User: The target is a DUF4440 domain-containing protein from Actinomycetota. Its sequence: MDATAGIHEGNEKFKRAVREADSATPPSLYTRDGKILPPNADAVSGSDSIADFWESFFELGITEARPVTQEVIPMGEYALEVGEFSVFSKDDLVDRGKIMVLWKKEDGVWKMHRDTWNSSVPLPEP
The starting binder is a nanobody, numbered sequentially along its chain: QVQLQESGGGLVQAGGSLRLSCAASGQDDSIRLYGWFRQAPGKEREFVALITRSGKYTYYADSVQGRFTISRDNAETTVYLQMNSLKPEDTAVYYCAAALNYRLLITGLVDYWGQGTQVTVSS

The predicted pose of the binder on its target:
């Protein structure tokens, strides 16, 4: 499976996990040594910590995530995805921003190796 | 609709402790977050602490990390802020807040506010 198709499949699985508030599946979408690199927080690694990170995300009221891939740069066993995201609480747009995710083909399956994003919503003025 | 009522404010000496309470009443099953903000004289209202509805996840402003503890009593609809090692800089009106999602961490928007309770820390 080429990188673009693999990334699409992985993103669809992630979207479903968010809609279902499923914190158990997301660790399997990352490589064995994959990391989440969230804004304003320490990096997250390891299956239990990755599950806990996404559970906290669902508990913050998010019910839907919509990654939109804009660019895929394949580099052999790796691929760089650049794109945008939006996240919702029911019908309310809560956040939007940019993603840059390094994917890696692991045991024939494209998985997230370094998962990073940041918001495009301006900080509130003091 | 949700109504928030704070209590437990007062005057305390520096180094002392206070526990604030916030009773939440009414119905809005979409609420996911409860928290505390504060506003010192002449300053903007600022984030203090946040807890998820389940009570499992908590978040703190850097200025209070390690000194304040937010908690929630699942048997009651009450949110607490335990404030230890208080400093004169903690003097403020403290507001209970409730929100539908983490937008408050991004934009500062809160869906429900309490009336506020005064905390004064004397040197």
């Amino acid at each position: 499976m080429d990188a673009t198709a693999g990334i699409h499949e992985g993103n669809e699985k992630f979207k479903r996990a968010v809609r279902e508030a499923d914190s158990a599946t997301p660790p399997s979408l990352y490589t064995r040594d994959g990391k989440i690199l969230p804004p304003n927080a320490d990096a997250v690694s390891g299956s239990d910590s990755i599950a806990d990170f996404w559970e906290s995300f669902f508990e913050l009221g998010i019910t839907e995530a919509r990654p939109v891939t804009q660019e895929v740069i394949p580099m052999g066993e790796y691929a760089l995805e650049v794109g945008e995201f939006s996240v919702f609480s029911k019908d309310d747009l809560v956040d939007r921003g940019k993603i840059m995710v390094l994917w890696k083909k692991e045991d024939g399956v494209w998985k997230m190796h370094r998962d990073t994003w940041n918001s495009s919503v301006p900080l509130p003025e003091p | 609709q949700v109504q928030l009522q704070e209590s437990g404010g007062g005057l305390v000496q520096a180094g002392g402790s206070l526990r604030l309470s916030c009773a939440a009443s009414g119905q809005d099953d979409s609420i996911r977050l409860y928290g505390w903000f504060r506003q010192a004289p002449g300053k903007e209202r600022e984030f203090v602490a946040l807890i998820t509805r389940s009570g499992k996840y908590t978040y703190y402003a850097d200025s209070v990390q390690g000194r304040f503890t937010i908690s929630r009593d699942n048997a009651e609809t009450t949110v607490y802020l335990q404030m230890n090692s208080l400093k004169p800089e903690d003097t403020a009106v403290y507001y209970c807040a409730a929100a539908l999602n983490y937008r408050l961490l991004i934009t500062g928007l809160v869906d429900y506010w309490g009336q506020g309770t005064q905390v004064t820390v004397s040197s």
The structures and outcomes discussed here are computed, not measured: likely effects according to a structural model, still unverified. The first design makes two edits to this start, Y57F in CDR2 and N101T in CDR3. How does it do?

Model: The predicted effect is strongly negative, so the starting sequence remains the parent. In the parent, the binder's Y57 hydrogen-bonds to D52 and E55 on a target helix and lies against D52, E55, S56 and E59. The binder's N101 sits against G61, S89 and V94. With both edits in place, the model no longer settles on a reliable placement, so no new contacts can be read. Y57F removes only a hydroxyl, and losing that polar group beside two acids probably hurts. N101T changed at the same time, though, so the blame can't be divided.

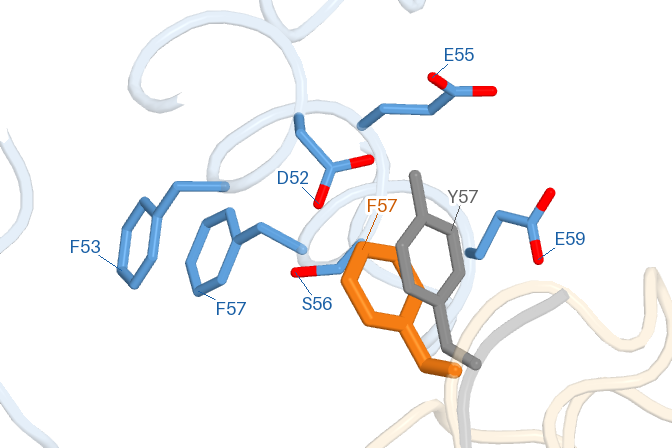
Close-up of Y57F, with the old side chain in gray, the new one in orange and the target's D52, F53, E55, S56, F57 and E59 in blue. These views use one predicted model apiece and draw its polar contacts as dashes; a bond that most other predictions lack is treated as absent in the text.

User: The next design goes back to that parent and edits two neighbors in CDR2, K56F/Y57K. This puts an aromatic ring at 56 and a positive charge at 57. What happens?

Model: It comes out far behind in the prediction, and the parent is kept. K56 makes a salt bridge with the target's E55, while Y57 bonds to and covers the same stretch of helix. The edited pair gives no dependable pose. A lysine is still present, but one position along, and F56 has no charge to offer E55. The likely problem is that the charge and the ring are each needed where they were, though the paired edit can't show which loss matters more.

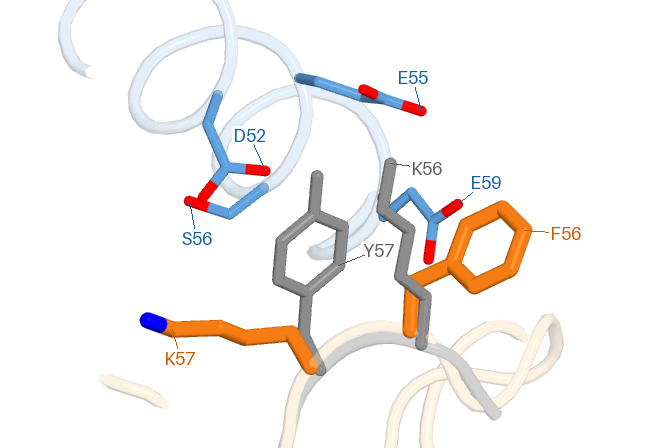
Close-up of K56F/Y57K beside the target's D52, E55, S56 and E59.

User: Now L33E in CDR1 with I106W in CDR3, again on the starting sequence. One adds a negative charge, the other a large ring.

Model: This design is expected to be a much weaker binder, and the parent stands. L33 rests on the target's L60, a greasy contact at the end of the helix. I106 sits against V94, D95 and V121. Once both are edited, the model loses confidence in where the nanobody sits. E33 would put a charge against a hydrophobic leucine, with the target's own acids close by, which is a plausible cause. The contribution of W106 remains unknown.

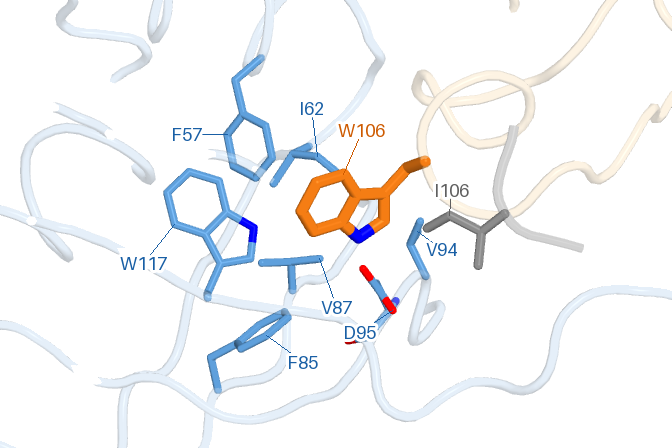
Close-up of I106W near the target's F57, I62, F85, V87, V94, D95 and W117.

User: Next come two CDR3 edits, L104R/V110A. Neither original residue has a steady contact with the target. Does changing them matter?

Model: The predicted effect is positive, and L104R/V110A becomes the new parent. R104 now forms a salt bridge with the target's D92, where L104 had no lasting partner. A110 still touches nothing steadily, just like V110. Elsewhere, N101 gains a hydrogen bond to D92, while S30 loses its bond to K90, N101 leaves G61 and Y102 leaves I62. The gain is therefore a trade rather than a pure addition. A positive side chain facing an acid is the likeliest benefit, but V110A came along and its share is untested.

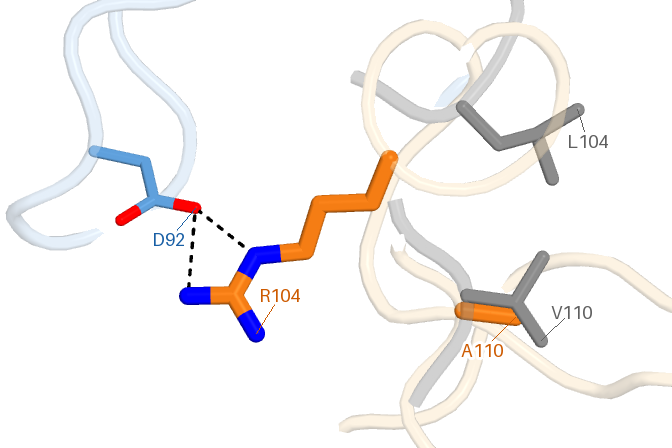
Close-up of L104R/V110A with the target's D92.

User: On that new parent, the next design is L33V/R103M. The first shortens an aliphatic side chain in CDR1, and the second swaps a charged CDR3 residue for an uncharged one.

Model: It falls far behind in the prediction, so the parent with R104 and A110 is retained. In that parent, L33 still covers the target's L60, and R103 lies along V94. The edited design has no trustworthy pose. Methionine could in principle still touch V94, but it lacks arginine's positive charge in a region that includes D92 and D95, and that may be the cost. L33V is a mild change on paper, yet this design alone can't clear it.

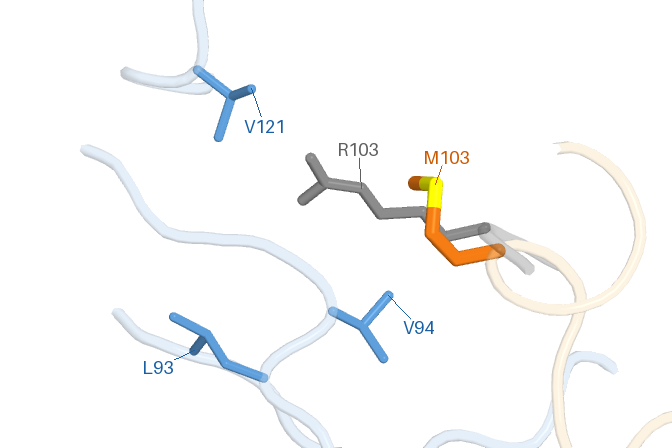
Close-up of R103M with the target's L93, V94 and V121.

User: What about Y57K/N101Y, with a lysine in CDR2 and a bulkier aromatic residue in CDR3?

Model: The predicted effect is strongly negative, and the parent doesn't change. Y57 is still bonded to D52 and E55, and N101 now bonds to D92 while resting on S89 and V94. Neither set of contacts can be traced in the edited design, because its placement is unreliable. K57 has a charge that should suit the acidic helix, but it has no aromatic ring to cover the surface there, which may be part of the loss. N101Y also swaps a compact amide for a large ring, so the two effects stay tangled.

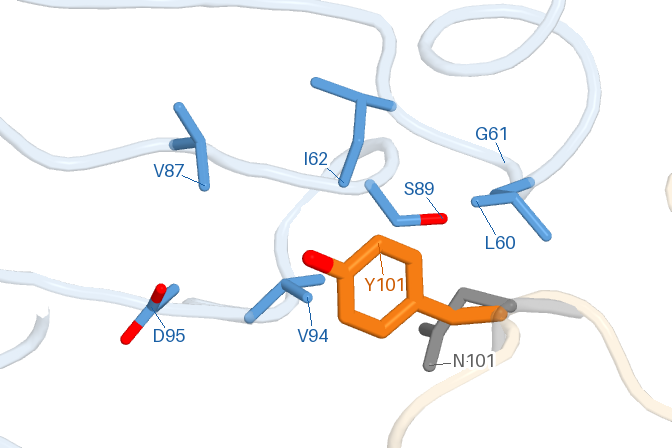
Close-up of N101Y near the target's L60, G61, I62, V87, S89, V94 and D95.

User: Then L50A/Y57V, two reductions in CDR2.

Model: This one is expected to be a far weaker binder, leaving the parent in place. L50 makes only marginal contact with the target's L60, whereas Y57 holds a broad patch of the helix. No convincing pose survives the pair of edits. V57 has neither a hydroxyl for D52 and E55 nor a ring to cover them, so it is the more obvious suspect. That is still an inference, as L50A was not tried by itself.

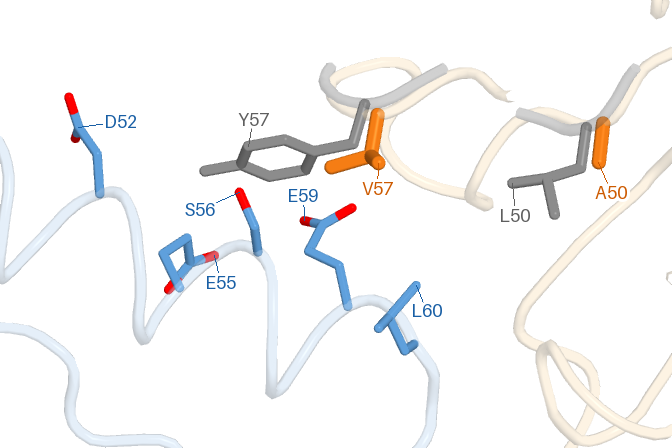
Close-up of L50A/Y57V with the target's D52, E55, S56, E59 and L60.

User: The next design keeps Y57 and makes L50R/S54G, also in CDR2. How does that fare?

Model: Far behind the parent in the prediction, so it isn't carried forward. S54 hydrogen-bonds to the target's E59, and L50 grazes L60. After the edits, the model can't place the binder with confidence. Glycine has no side chain with which to bond to E59, which may explain some of the drop. R50 brings a long charged group close to a hydrophobic leucine, so it could matter as much or more.

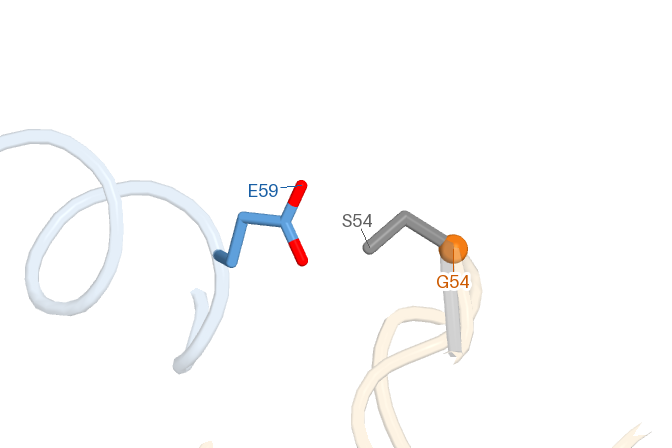
Close-up of S54G beside the target's E59.

User: Back to CDR3, with N101S/Y102M on the same parent.

Model: The predicted effect is negative by a wide margin, and the parent holds. N101 bonds to D92 and rests on S89 and V94. Y102 lies on L60 and V94, and its backbone pairs with the backbone of L60. The edited loop has no pose worth reading. S101 is polar but shorter than asparagine, and M102 is hydrophobic but has no ring. Loss of the aromatic surface over L60 and V94 is one reasonable explanation, with N101S an equally open one.

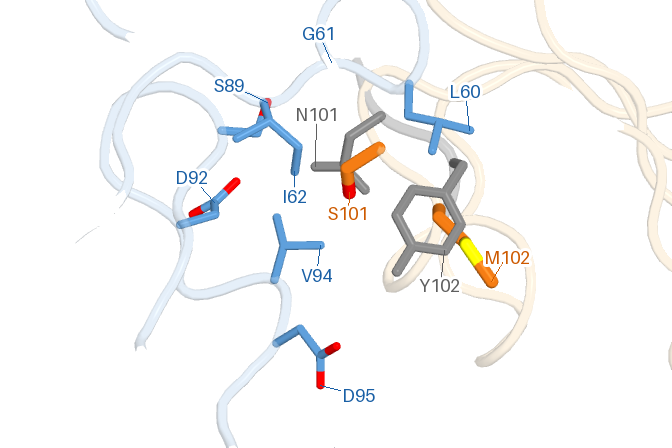
Close-up of N101S/Y102M with the target's L60, G61, I62, S89, D92, V94 and D95.

User: T52S/Y57W looks gentler: serine keeps a hydroxyl, and tryptophan keeps an aromatic surface. Is it?

Model: Not in the prediction, where it is expected to be a much weaker binder. The parent remains. T52 hydrogen-bonds to the target's E59 and lies against it, next to the patch held by Y57. The model finds no firm placement for the edited design. W57 is aromatic but larger and without tyrosine's hydroxyl, so a ring alone may not be enough at 57. Why so mild a change as T52S should hurt, if it does, isn't something the contacts reveal.

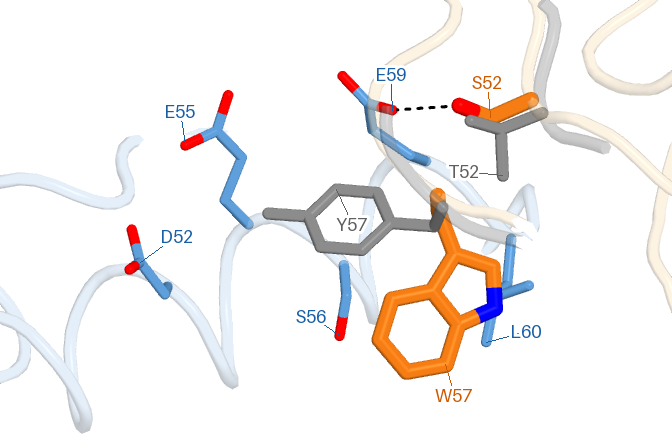
Close-up of T52S/Y57W beside the target's D52, E55, S56, E59 and L60.

User: Now Y57D/R103F, which puts an acid in CDR2 and an aromatic residue in CDR3.

Model: It comes out far behind, and the parent is unchanged. This time there is a pose to inspect, but the nanobody sits differently on the target. D57 bonds to and rests on S89 instead of the helix, and F103 lies among P38, P39, F53 and F57 instead of along V94. A negative charge at 57 would be expected to repel D52 and E55, which fits its departure from them. R103F also removes a positive charge, so the shift can't be pinned on one edit.

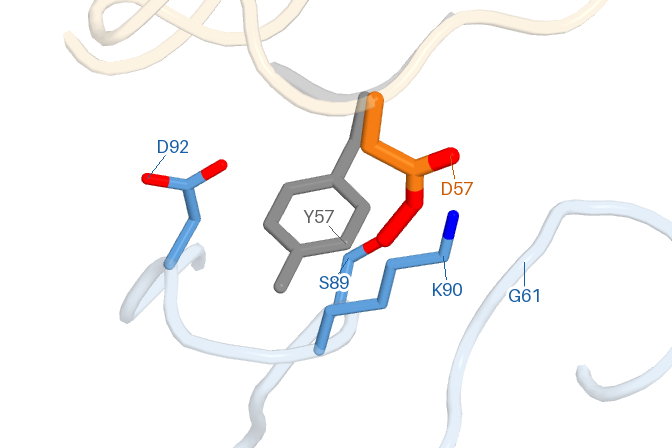
Close-up of Y57D with the target's G61, S89, K90 and D92.

User: The next design is S30D in CDR1 with L100P in CDR3. In the parent, both residues have only slight contact with the target.

Model: The prediction puts it ahead, and S30D/L100P joins L104R/V110A in the new parent. D30 forms a salt bridge with the target's K90, which S30 merely brushed. P100 is still a marginal neighbor, now of L60, G61 and S89. Nearby, N101 regains its contact with G61 and adds a hydrogen bond to S89. Opposite charges at 30 and K90 offer the simplest reason for the gain. Proline may also influence the loop, but nothing here isolates its effect.

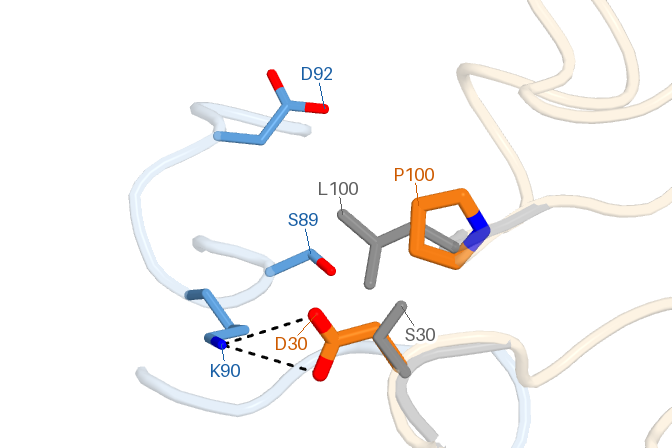
Close-up of S30D/L100P with the target's S89, K90 and D92.

User: From there, R32A/R103K trims a CDR1 arginine to alanine and swaps one positive CDR3 residue for another.

Model: The predicted effect is essentially neutral, so the parent is kept and neither edit is carried forward. R32 rests on the target's G61, while A32 only skims E59 and G61. R103 lies on V94 and its side chain bonds to that residue's backbone; K103 does both as well. Keeping the positive charge at 103 probably helps explain why so little changes. A small cost at 32 could be hidden by a small gain at 103, or neither edit may matter much.

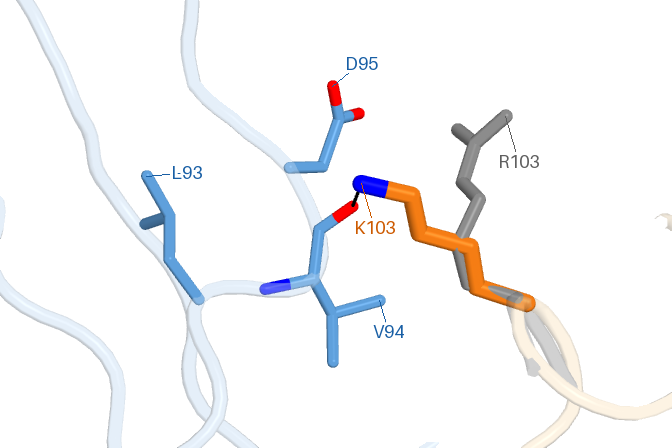
Close-up of R103K near the target's L93, V94 and D95.

User: R103K returns in the next design, this time with L33V instead of R32A. What does the prediction say?

Model: This design is expected to be a stronger binder, and L33V/R103K enters the parent. V33 still rests on the target's L60, as L33 did, and T52 now reaches L60 too. K103 stays against V94 but loses the bond to its backbone, so the improvement doesn't come from more contacts at 103. A smaller aliphatic residue at 33 may suit L60 while leaving space for T52. The result also shows that L33V can be tolerated, which makes R103M the likelier culprit in the earlier L33V/R103M design, although the parent was different then.

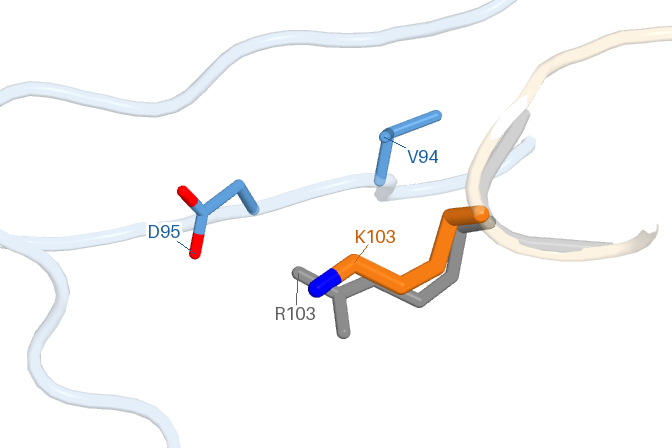
Close-up of R103K with the target's V94 and D95.

User: On this latest parent, try V33M/K56D, a longer hydrophobic residue in CDR1 and a reversed charge in CDR2.

Model: The predicted effect is strongly negative, and the parent stays as it is. K56 now makes salt bridges with both D52 and E55 on the target, and V33 rests on L60. With the edits, the model has no secure placement to offer. D56 would set a negative charge against two acids, so repulsion is the probable trouble. M33 is still hydrophobic, and its part in the loss is unclear.

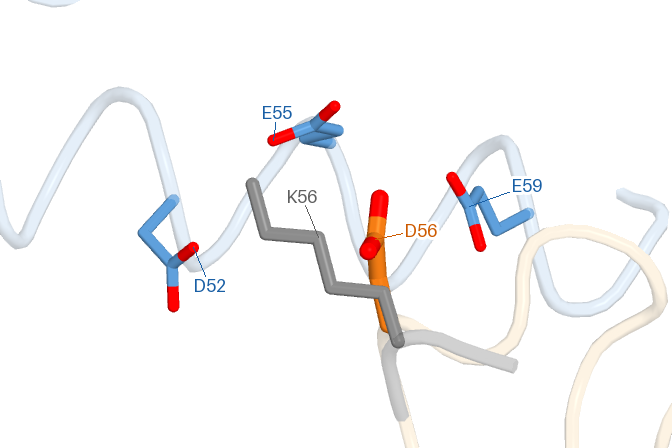
Close-up of K56D beside the target's D52, E55 and E59.

User: So which design is the overall best, and how far has it come?

Model: It is the last parent, which carries S30D, L33V, L100P, R103K, L104R and V110A. It is predicted to be a far stronger binder than the start, with a confidently modelled interface.
Best design: QVQLQESGGGLVQAGGSLRLSCAASGQDDDIRVYGWFRQAPGKEREFVALITRSGKYTYYADSVQGRFTISRDNAETTVYLQMNSLKPEDTAVYYCAAAPNYKRLITGLADYWGQGTQVTVSS

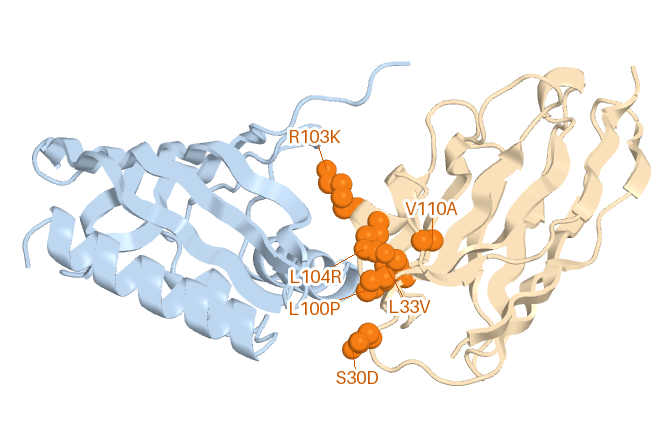
The whole final complex, with the target in pale blue, the binder in pale orange and the side chains that differ from the start as orange spheres.

User: What does this target want from a binder?

Model: The predictions favor matching its charges while covering the hydrophobic spots between them. On the acidic helix, they favor a tyrosine at 57, with both ring and hydroxyl: F, W, K, V and D all appear in designs that fall far behind, though always with a second edit. Position 56 calls for a positive charge near D52 and E55, since designs with F or D there do badly. T52 and S54 supply small hydroxyl side chains for E59, and the evidence for keeping them is weaker because each was changed only once, alongside another edit.

Around L60, a compact aliphatic residue suits 33, where valine works in the best design. Glutamate and methionine there appear only in failing pairs. Y102 adds an aromatic surface over L60, I62 and V94, and its one replacement, methionine, came with N101S.

Toward the strands, the favored pattern is an acid at 30 for K90, arginine at 104 for D92, and a positive residue at 103 lying along V94. Lysine at 103 is accepted, while M and F occur in losing designs. N101 is best left as asparagine, bonding to S89 and D92, as T, Y and S all accompany large losses. R32 looks more negotiable.

The things to avoid are negative charges facing D52 and E55, uncharged substitutes at 56 or 103, and trading away Y57. Because every design changed two residues at once, these are leanings of the model, and single edits would be the way to separate them.